# Replacements in a nanobody against molybdopterin converting factor subunit 1

The surface this nanobody covers on archaeal molybdopterin converting factor subunit 1 consists of helices, neighbouring loops and a little strand, with acidic side chains around a hydrophobic patch. All structures and outcomes here come from computation, not measurement.

Target: MVTVKFFASFREKIGKSEIKLSTGGETTVENVIEALEKKIPGLKKLIAEGNAVVALNEEVAAEDAVVKEGDEIAIFPPVSGGCRHD

Starting nanobody: QVQLVESGGGSVQAGGSLRLSCAASGNTSSIRLIGWFRQAPGKEREGVAALRLLLRTKYYADSVKGRFTVSLDNAKNTVYLQMNSLKPEDTALYYCAALTTPKRPGRPVFDGYDYWGQGTQVTVSA

In silico complex, binder last:
């Protein structure tokens, strides 16, 4: 199971603080969010509009970060400024 | 299917700026990554900048870091390449490309693009 936690405005708009899903092996942050989109229609739009920051096991992660069973993903709004690393 | 149309190319003196646009149409929700590439006469095509669309992670070739910025306008399905402090060596045909299905983790960011635009010419004179 991979645990996905929603914080602040994301938790409020989604109406859940977390959701768990099975990945069946190694995947990516992007693939997990694609799978969640099927359960929470509009999730990707909310992430884009909110300039979401994603952490994988408490470290900021890009779309292609590898996700394994037992991992924790957190989705939260950015601090002021909204820029991401390249 | 995805269609990509570049615009904004032209001629400018060294030190100048240009903004390229890549307008996407068709099945745009399938796009995971937009990349900008360039090819100068007699050279191989090279990656310049890329943008992953979900979290907007940006990538730049070392030769353009600090001078070029990639960005997205969600409302227009358009990705921009802002090119500042242009040099004659930036002269090339610039392409945008889209990747819809990443095949595996660890693929280089400038590899495996599925759809390509026709290109827009950028010429930087000394």
């Amino acid at each position: 199971m991979v645990t996905v936690k929603f914080f602040a405005s994301f938790r409020e708009k989604i109406g859940k603080s977390e959701i768990k899903l099975s990945t069946g092996g190694e995947t990516t942050v992007e693939n997990v969010i694609e799978a969640l989109e099927k359960k929470i229609p509009g999730l990707k739009k909310l992430i884009a509009e909110g300039n979401a920051v994603v952490a994988l096991n408490e470290e900021v992660a890009a779309e292609d970060a590898v996700v394994k069973e037992g991992d924790e993903i957190a989705i939260f709004p950015p601090v002021s400024g909204g820029c991401r690393h390249d | 299917q995805v269609q990509l149309v570049e615009s904004g190319g032209g001629s400018v003196q060294a030190g100048g700026s240009l903004r390229l646009s890549c307008a996407a149409s068709g099945n745009t929700s399938s796009i995971r990554l937009i990349g900008w590439f360039r090819q100068a006469p007699g050279k191989e095509r090279e990656g310049v900048a890329a943008l992953r669309l979900l979290l907007r992670t940006k990538y730049y070739a070392d030769s353009v870091k600090g001078r070029f910025t990639v960005s997205l306008d969600n409302a227009k399905n358009t990705v921009y390449l802002q090119m500042n402090s242009l040099k004659p060596e930036d002269t090339a045909l610039y392409y945008c490309a889209a990747l819809t299905t990443p095949k595996r983790p660890g693929r280089p960011v400038f590899d495996g693009y599925d759809y390509w635009g026709q290109g827009t010419q950028v010429t930087v004179s000394a």

Numbering is sequential along each chain, without an antibody scheme. Every replacement is in the binder, and each mutant is made from and compared with the running best, initially the starting design.

## L to I at position 55

The predicted call on L to I at position 55: far worse. This CDR2 leucine rests against target V54, A62 and E63, with a backbone hydrogen bond to E63. The mutant has no reliable pose. Isoleucine is similarly hydrophobic, so its branching next to the backbone is the likely problem.

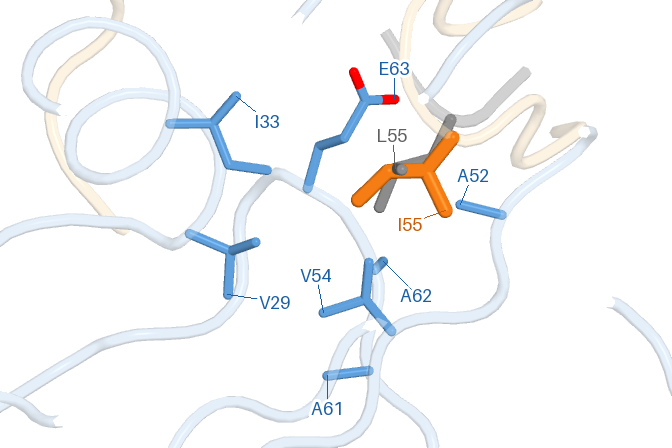
L to I at position 55 near target V54, A62 and E63, with the old side chain gray, the new orange and target residues blue. Dashes in these pictures mark polar contacts in a single prediction; the description keeps to bonds found in a majority of the models.

## R to K at position 32, R to I at position 56

This pair is worth a look, because it severely impairs predicted binding. Binder R32, in CDR1, normally forms a salt bridge with target E30 and a hydrogen bond with N31, while binder R56 makes a backbone hydrogen bond to E63. The mutant cannot be placed confidently, and the blame cannot be divided.

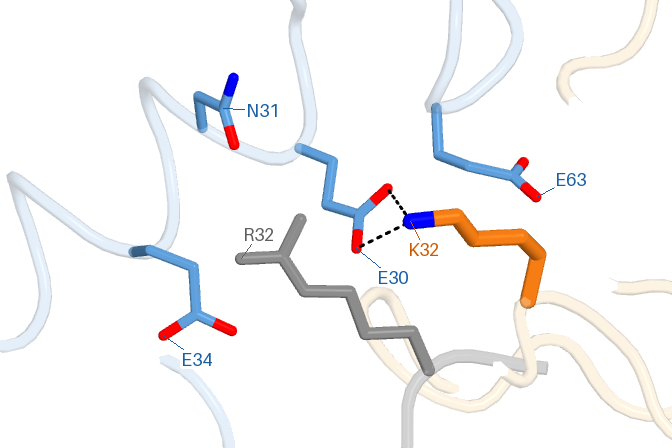
R to K at position 32, with target E30, N31 and E34.

## R to N at position 32, Y to F at position 59

This mutant is predicted to associate less readily than the running best. Binder N32 trades arginine's contacts for a hydrogen bond to target K44, and F59 loses tyrosine's faint touch on target D64. Removing a positive charge beside the glutamates plausibly hurts, though the lost hydroxyl could contribute.

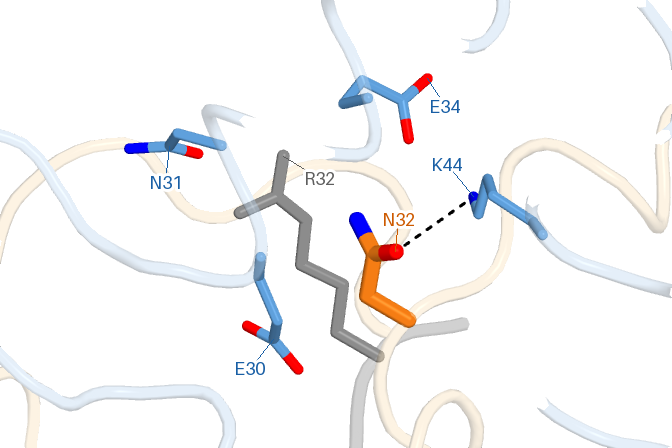
R to N at position 32, with target E30, N31 and K44.

## R to S at position 52

When you put serine at position 52, predicted affinity falls. This CDR2 arginine lies against target E63 and D64, forming a salt bridge with D64. Serine touches and hydrogen-bonds to E63 alone. Binder L54 also loses contact with E30 and E63, and R56 loses its backbone bond, suggesting that a large side chain here supports the loop.

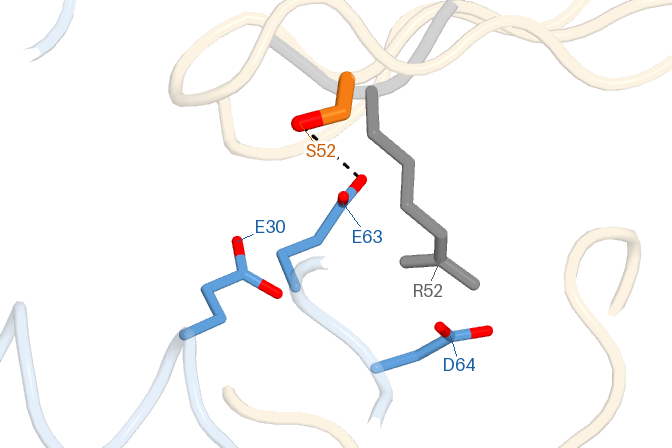
R to S at position 52, with target E63 and D64.

## R to K at position 32, R to S at 56, T to S at 100, G to L at 106

This mutant is predicted to engage the target far less strongly than the running best, and no dependable pose emerges. Binder T100 and G106, in CDR3, have no consistent target contact to lose. That makes the two interface arginines the likelier cause, although replacing glycine could also constrain CDR3.

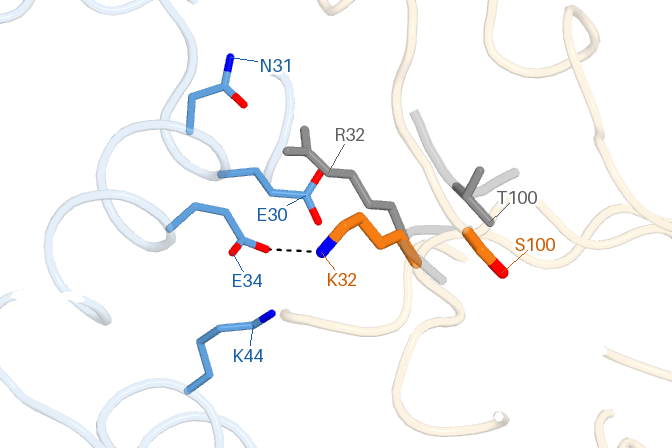
R to K at position 32 and T to S at 100, with target E30, N31 and E34.

## R to S at position 52, L to F at 54, R to I at 56, Y to Q at 59

With these four CDR2 replacements, predicted binding goes down sharply and the pose becomes uncertain. Binder L54 normally nestles among target E30, I33, K44, I47 and E63, where a rigid ring may fit poorly. However, serine at 52 is already unfavorable alone, so phenylalanine cannot be singled out.

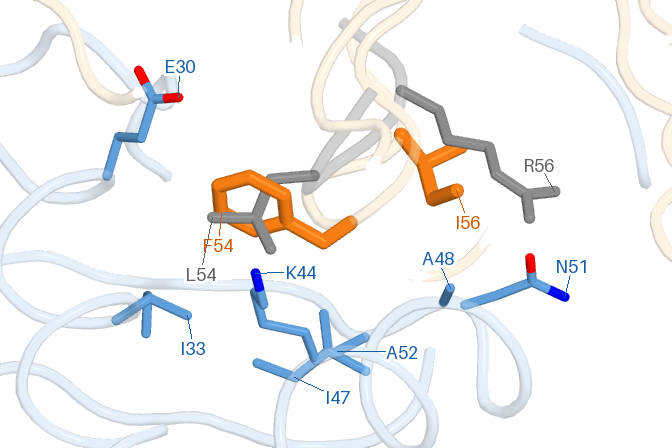
L to F at position 54 and R to I at 56, with target I33, K44, I47 and A48.

## R to Y at position 32, L to M at 54, R to A at 56, K to N at 58

The predicted call on this set: far worse, with no trustworthy pose. Tyrosine cannot form binder R32's salt bridge with target E30, and methionine brings more flexibility to L54's snug site. Binder R56 also sits at the interface, while K58 has no regular contact. Several causes are possible.

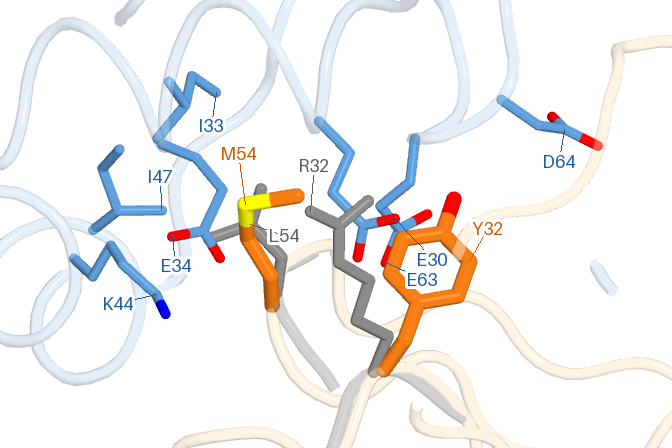
L to M at position 54 and R to Y at 32, overlaid on the earlier pose with target E30, I33 and I47.

## L to F at position 55, R to G at position 56

This pair is worth a look, because it impairs predicted binding. Binder F55 keeps leucine's contacts and also reaches target V29, I33 and I47. Both positions retain their backbone bonds to E63. The contacts don't explain the decline; crowding by the ring or extra flexibility from glycine might.

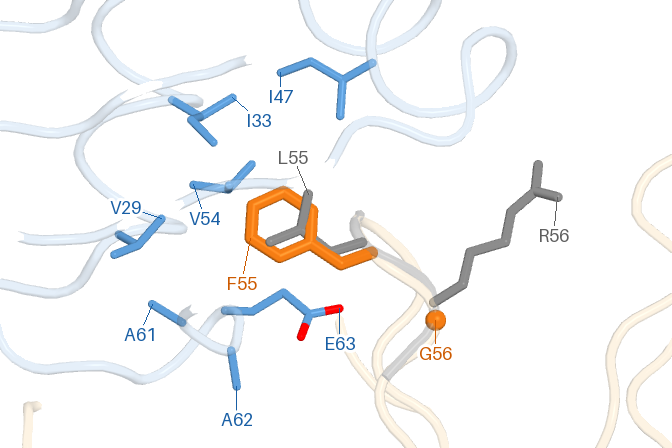
L to F at position 55 and R to G at 56, with target V29, I33, I47 and E63.

## R to K at position 32

The lysine mutant is predicted to associate less readily than the running best. Binder K32 still lies against target E30, but its salt bridge moves to E34 and the N31 hydrogen bond disappears. Charge alone seems insufficient: arginine's broad guanidinium group can serve more partners at once.

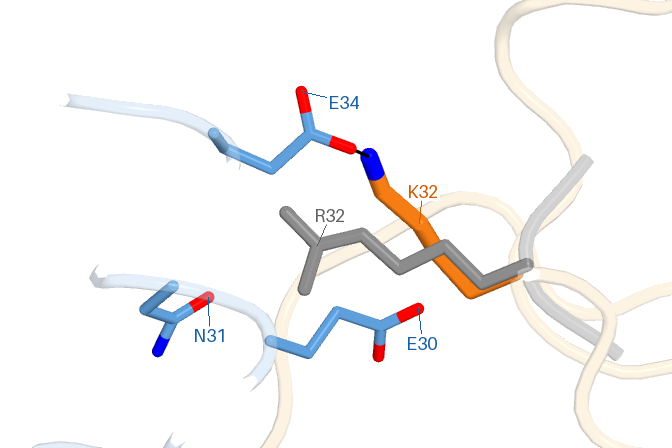
R to K at position 32, with target E30, N31 and E34.

## K to R at position 103

When you put arginine at position 103, predicted affinity rises. The CDR3 lysine has no lasting target contact, whereas R103 makes a backbone hydrogen bond with target N31, perhaps steadying the loop at the edge of the site. This mutant becomes the running best, and its R32 forms salt bridges with both target E30 and E34.

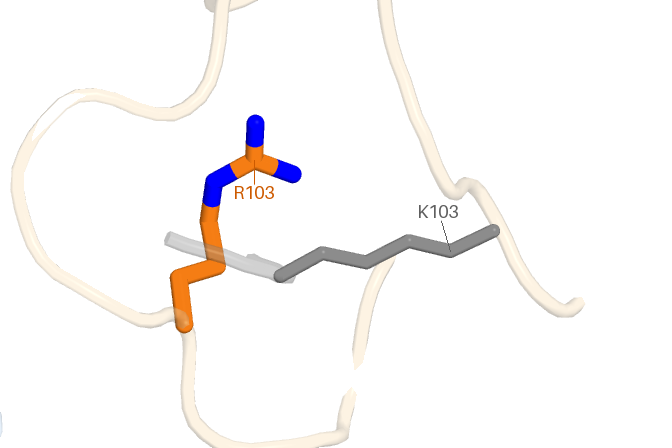
K to R at position 103, with no target residue near enough to draw.

## S to Y at position 29

The tyrosine mutant is predicted to engage the target about as strongly as the running best. Binder S29, in CDR1, has a backbone hydrogen bond with target K44, which Y29 only grazes. That bond appears dispensable. Serine stays for now.

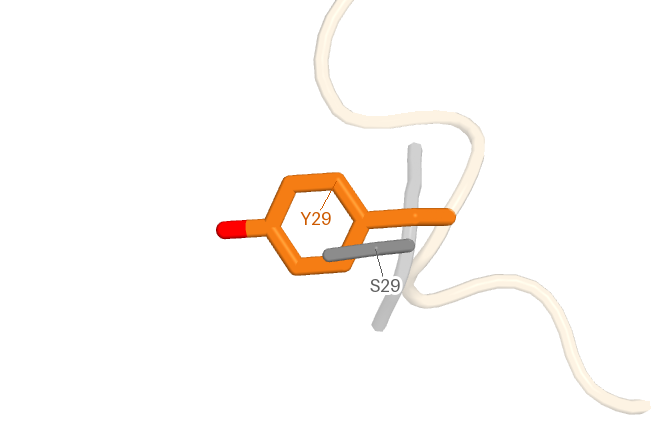
S to Y at position 29, with no target residue within drawing range.

## R to Y at position 32, R to S at 52, L to V at 54, L to W at 55

Here predicted binding goes down steeply, leaving no credible pose. The replacements remove the binder charges facing target E30, E34 and D64, shorten one interface leucine and greatly enlarge the other. Electrostatics and fit probably both suffer.

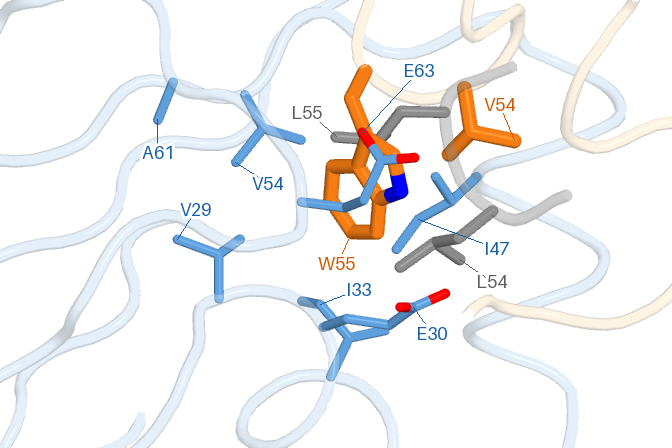
L to W at position 55 and L to V at 54, with target I33, I47 and V54.

## R to Y at position 32, L to N at position 55

The predicted call on this pair: far worse. The mutant's placement is unresolved. Besides forfeiting binder R32's salt bridges, it puts a polar amide where leucine meets target V54 and A62, which offer no side-chain hydrogen bonds. Either could be responsible.

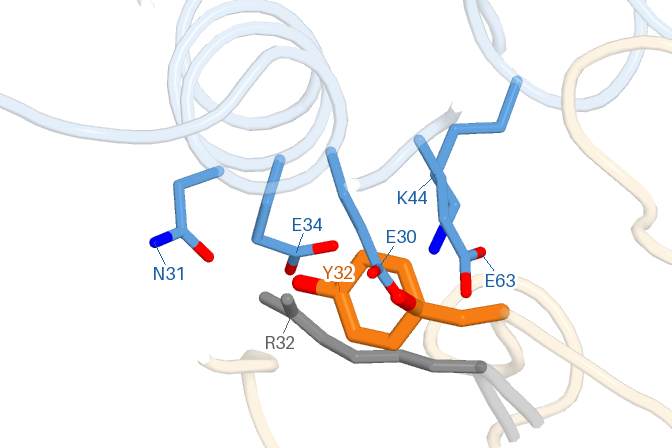
R to Y at position 32, with target E30, N31 and E34.

## S to D at position 29, R to Y at 52, R to I at 103, R to P at 104

This combination is worth a look, because it improves predicted binding. Binder Y52 still lies along target E63 and D64, with a hydrogen bond to D64 replacing the salt bridge. Binder I103 keeps the backbone bond with N31, adds one with T28 and leans on E30. Binder P104, where arginine had no stable contact, brushes T28 and N31, while D29 merely skims K44.

There are losses too: binder R32 gives up its E30 salt bridge and N31 bond, and L55 leaves target A62. This comparison credits no single replacement, and all four enter the running best.

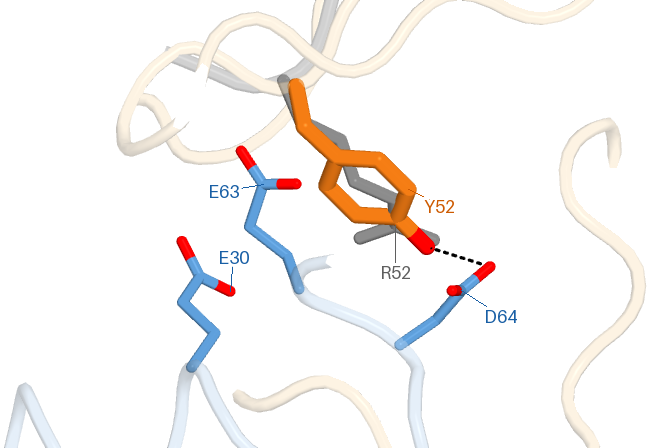
R to Y at position 52, with target E30, E63 and D64.

## L to N at position 54

The asparagine mutant is predicted to associate far less readily than the running best, and has no convincing pose. Binder L54 covers target I33 and I47 and touches E30, K44 and E63. Asparagine is roughly similar in shape but polar, so hydrophobic burial is probably what this site needs.

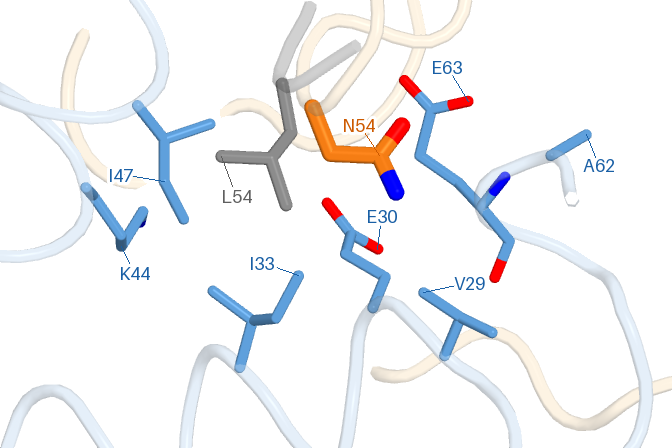
L to N at position 54, overlaid on the earlier pose with target I33, K44 and I47.

## R to N at position 32, L to H at position 53

When you put these two into the binder, predicted affinity falls heavily and no pose is well supported. Neutral asparagine cannot keep binder R32's remaining salt bridge to target E34. Binder L53 hardly reaches target E63, but histidine might disturb CDR2 itself.

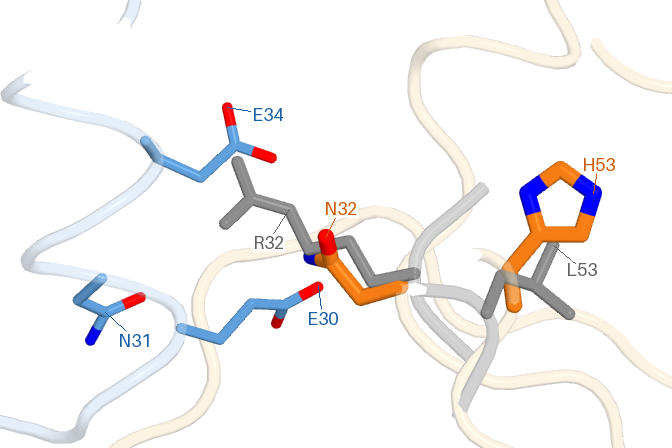
R to N at position 32 and L to H at 53, overlaid on the earlier pose with target E30, N31 and E34.

## D to S at position 29, Y to V at 52, L to F at 54, L to V at 55

This mutant is predicted to engage the target far less strongly than the running best, with no settled pose. Valine at 52 cannot supply tyrosine's hydrogen bond to target D64. Both leucines also change shape, with position 55 again branching beside the backbone. Those CDR2 changes are likelier causes than restoring the peripheral serine.

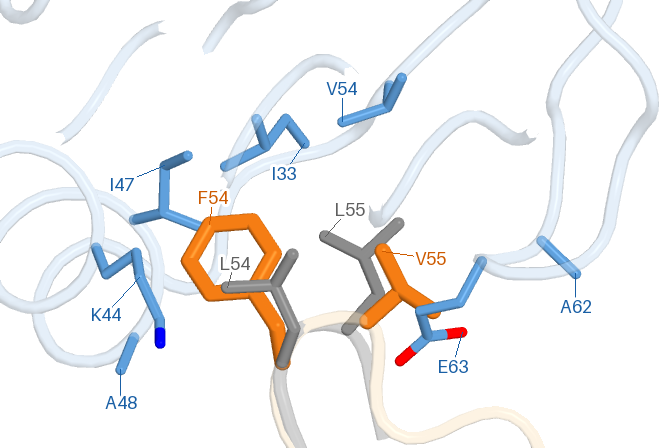
L to F at position 54 and L to V at 55, with target I33, I47 and V54.

## T to S at position 101, I to R at position 103

With this pair, predicted binding goes up. Neither residue at binder position 101 contacts the target consistently. Binder R103 keeps the backbone bond with N31 but lacks isoleucine's T28 and E30 contacts. Elsewhere, binder R32 regains its N31 bond and Y59 settles against D64, while L54 leaves E63 and P105 leaves T28.

These mixed changes don't clearly explain the gain, though extra positive charge may suit the acidic surface. Both replacements join the running best.

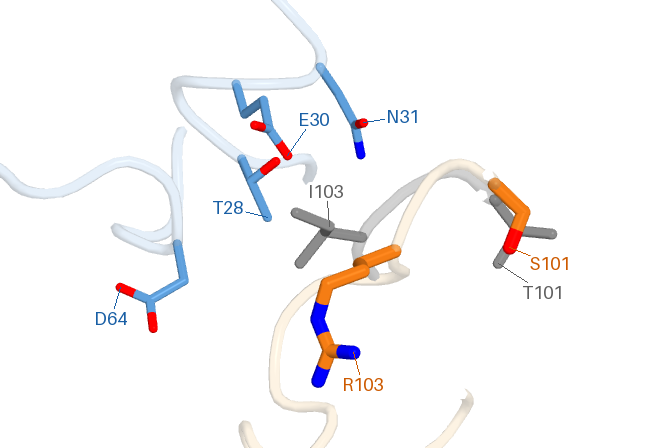
I to R at position 103 and T to S at 101, with target T28, E30 and N31.

## Y to R at position 52

The predicted call on Y to R at position 52: worse. Arginine restores the salt bridge to target D64, and binder L54 and L55 recover contacts with E30, E63 and A62, but Y59 no longer rests on D64. Tyrosine is therefore preferred in this background, possibly because its ring organizes the packing around D64.

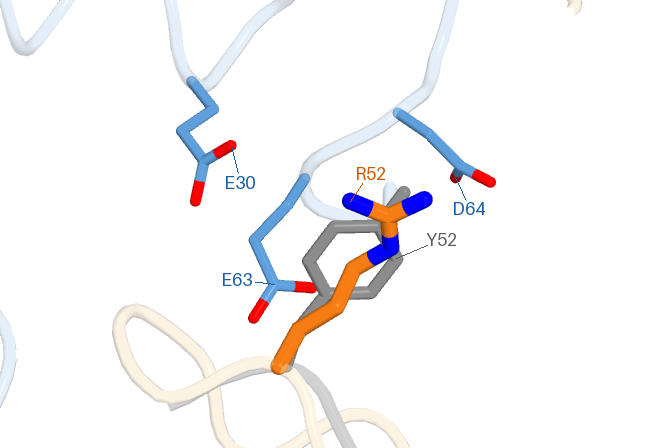
Y to R at position 52, with target E63 and D64.

## The overall best and what the target wants

The overall best carries S to D at position 29, R to Y at 52, T to S at 101, K to R at 103 and R to P at 104. It has a confidently modelled interface and is predicted to bind far better than the start.

Final nanobody: QVQLVESGGGSVQAGGSLRLSCAASGNTDSIRLIGWFRQAPGKEREGVAALYLLLRTKYYADSVKGRFTVSLDNAKNTVYLQMNSLKPEDTALYYCAALTSPRPPGRPVFDGYDYWGQGTQVTVSA

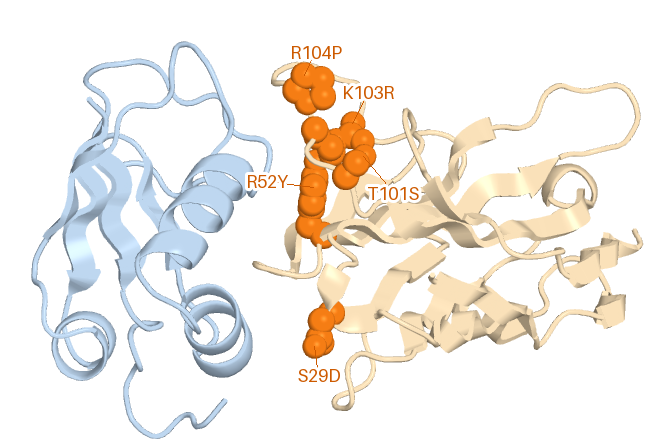
The final complex, with the target pale blue, the binder pale orange and side chains differing from the start as orange spheres.

The predictions favor a hydrophobic CDR2 core, with binder L54 against target I33, K44 and I47, and L55 against target V54 and E63. Around it they favor arginine at 32, facing target E30, N31 and E34, and a large side chain at 52 that reaches D64, with tyrosine the best tried.

In the final model, binder R56 hydrogen-bonds to target A48, N51 and E63, T57 to E63, and Y59 to D64, though none is tested alone. In CDR3, arginine is preferred to lysine at 103, beside target N31, and P105 rests on target E26, T27 and V66. Binder position 29 appears tolerant.

The predictions argue against asparagine at 54, isoleucine at 55, lysine at 32 and serine at 52. Every mutant that alters position 32, 54, 55 or 56 fares worse, even one that adds contacts, so the models favor preserving those residues and exploring position 52 and CDR3.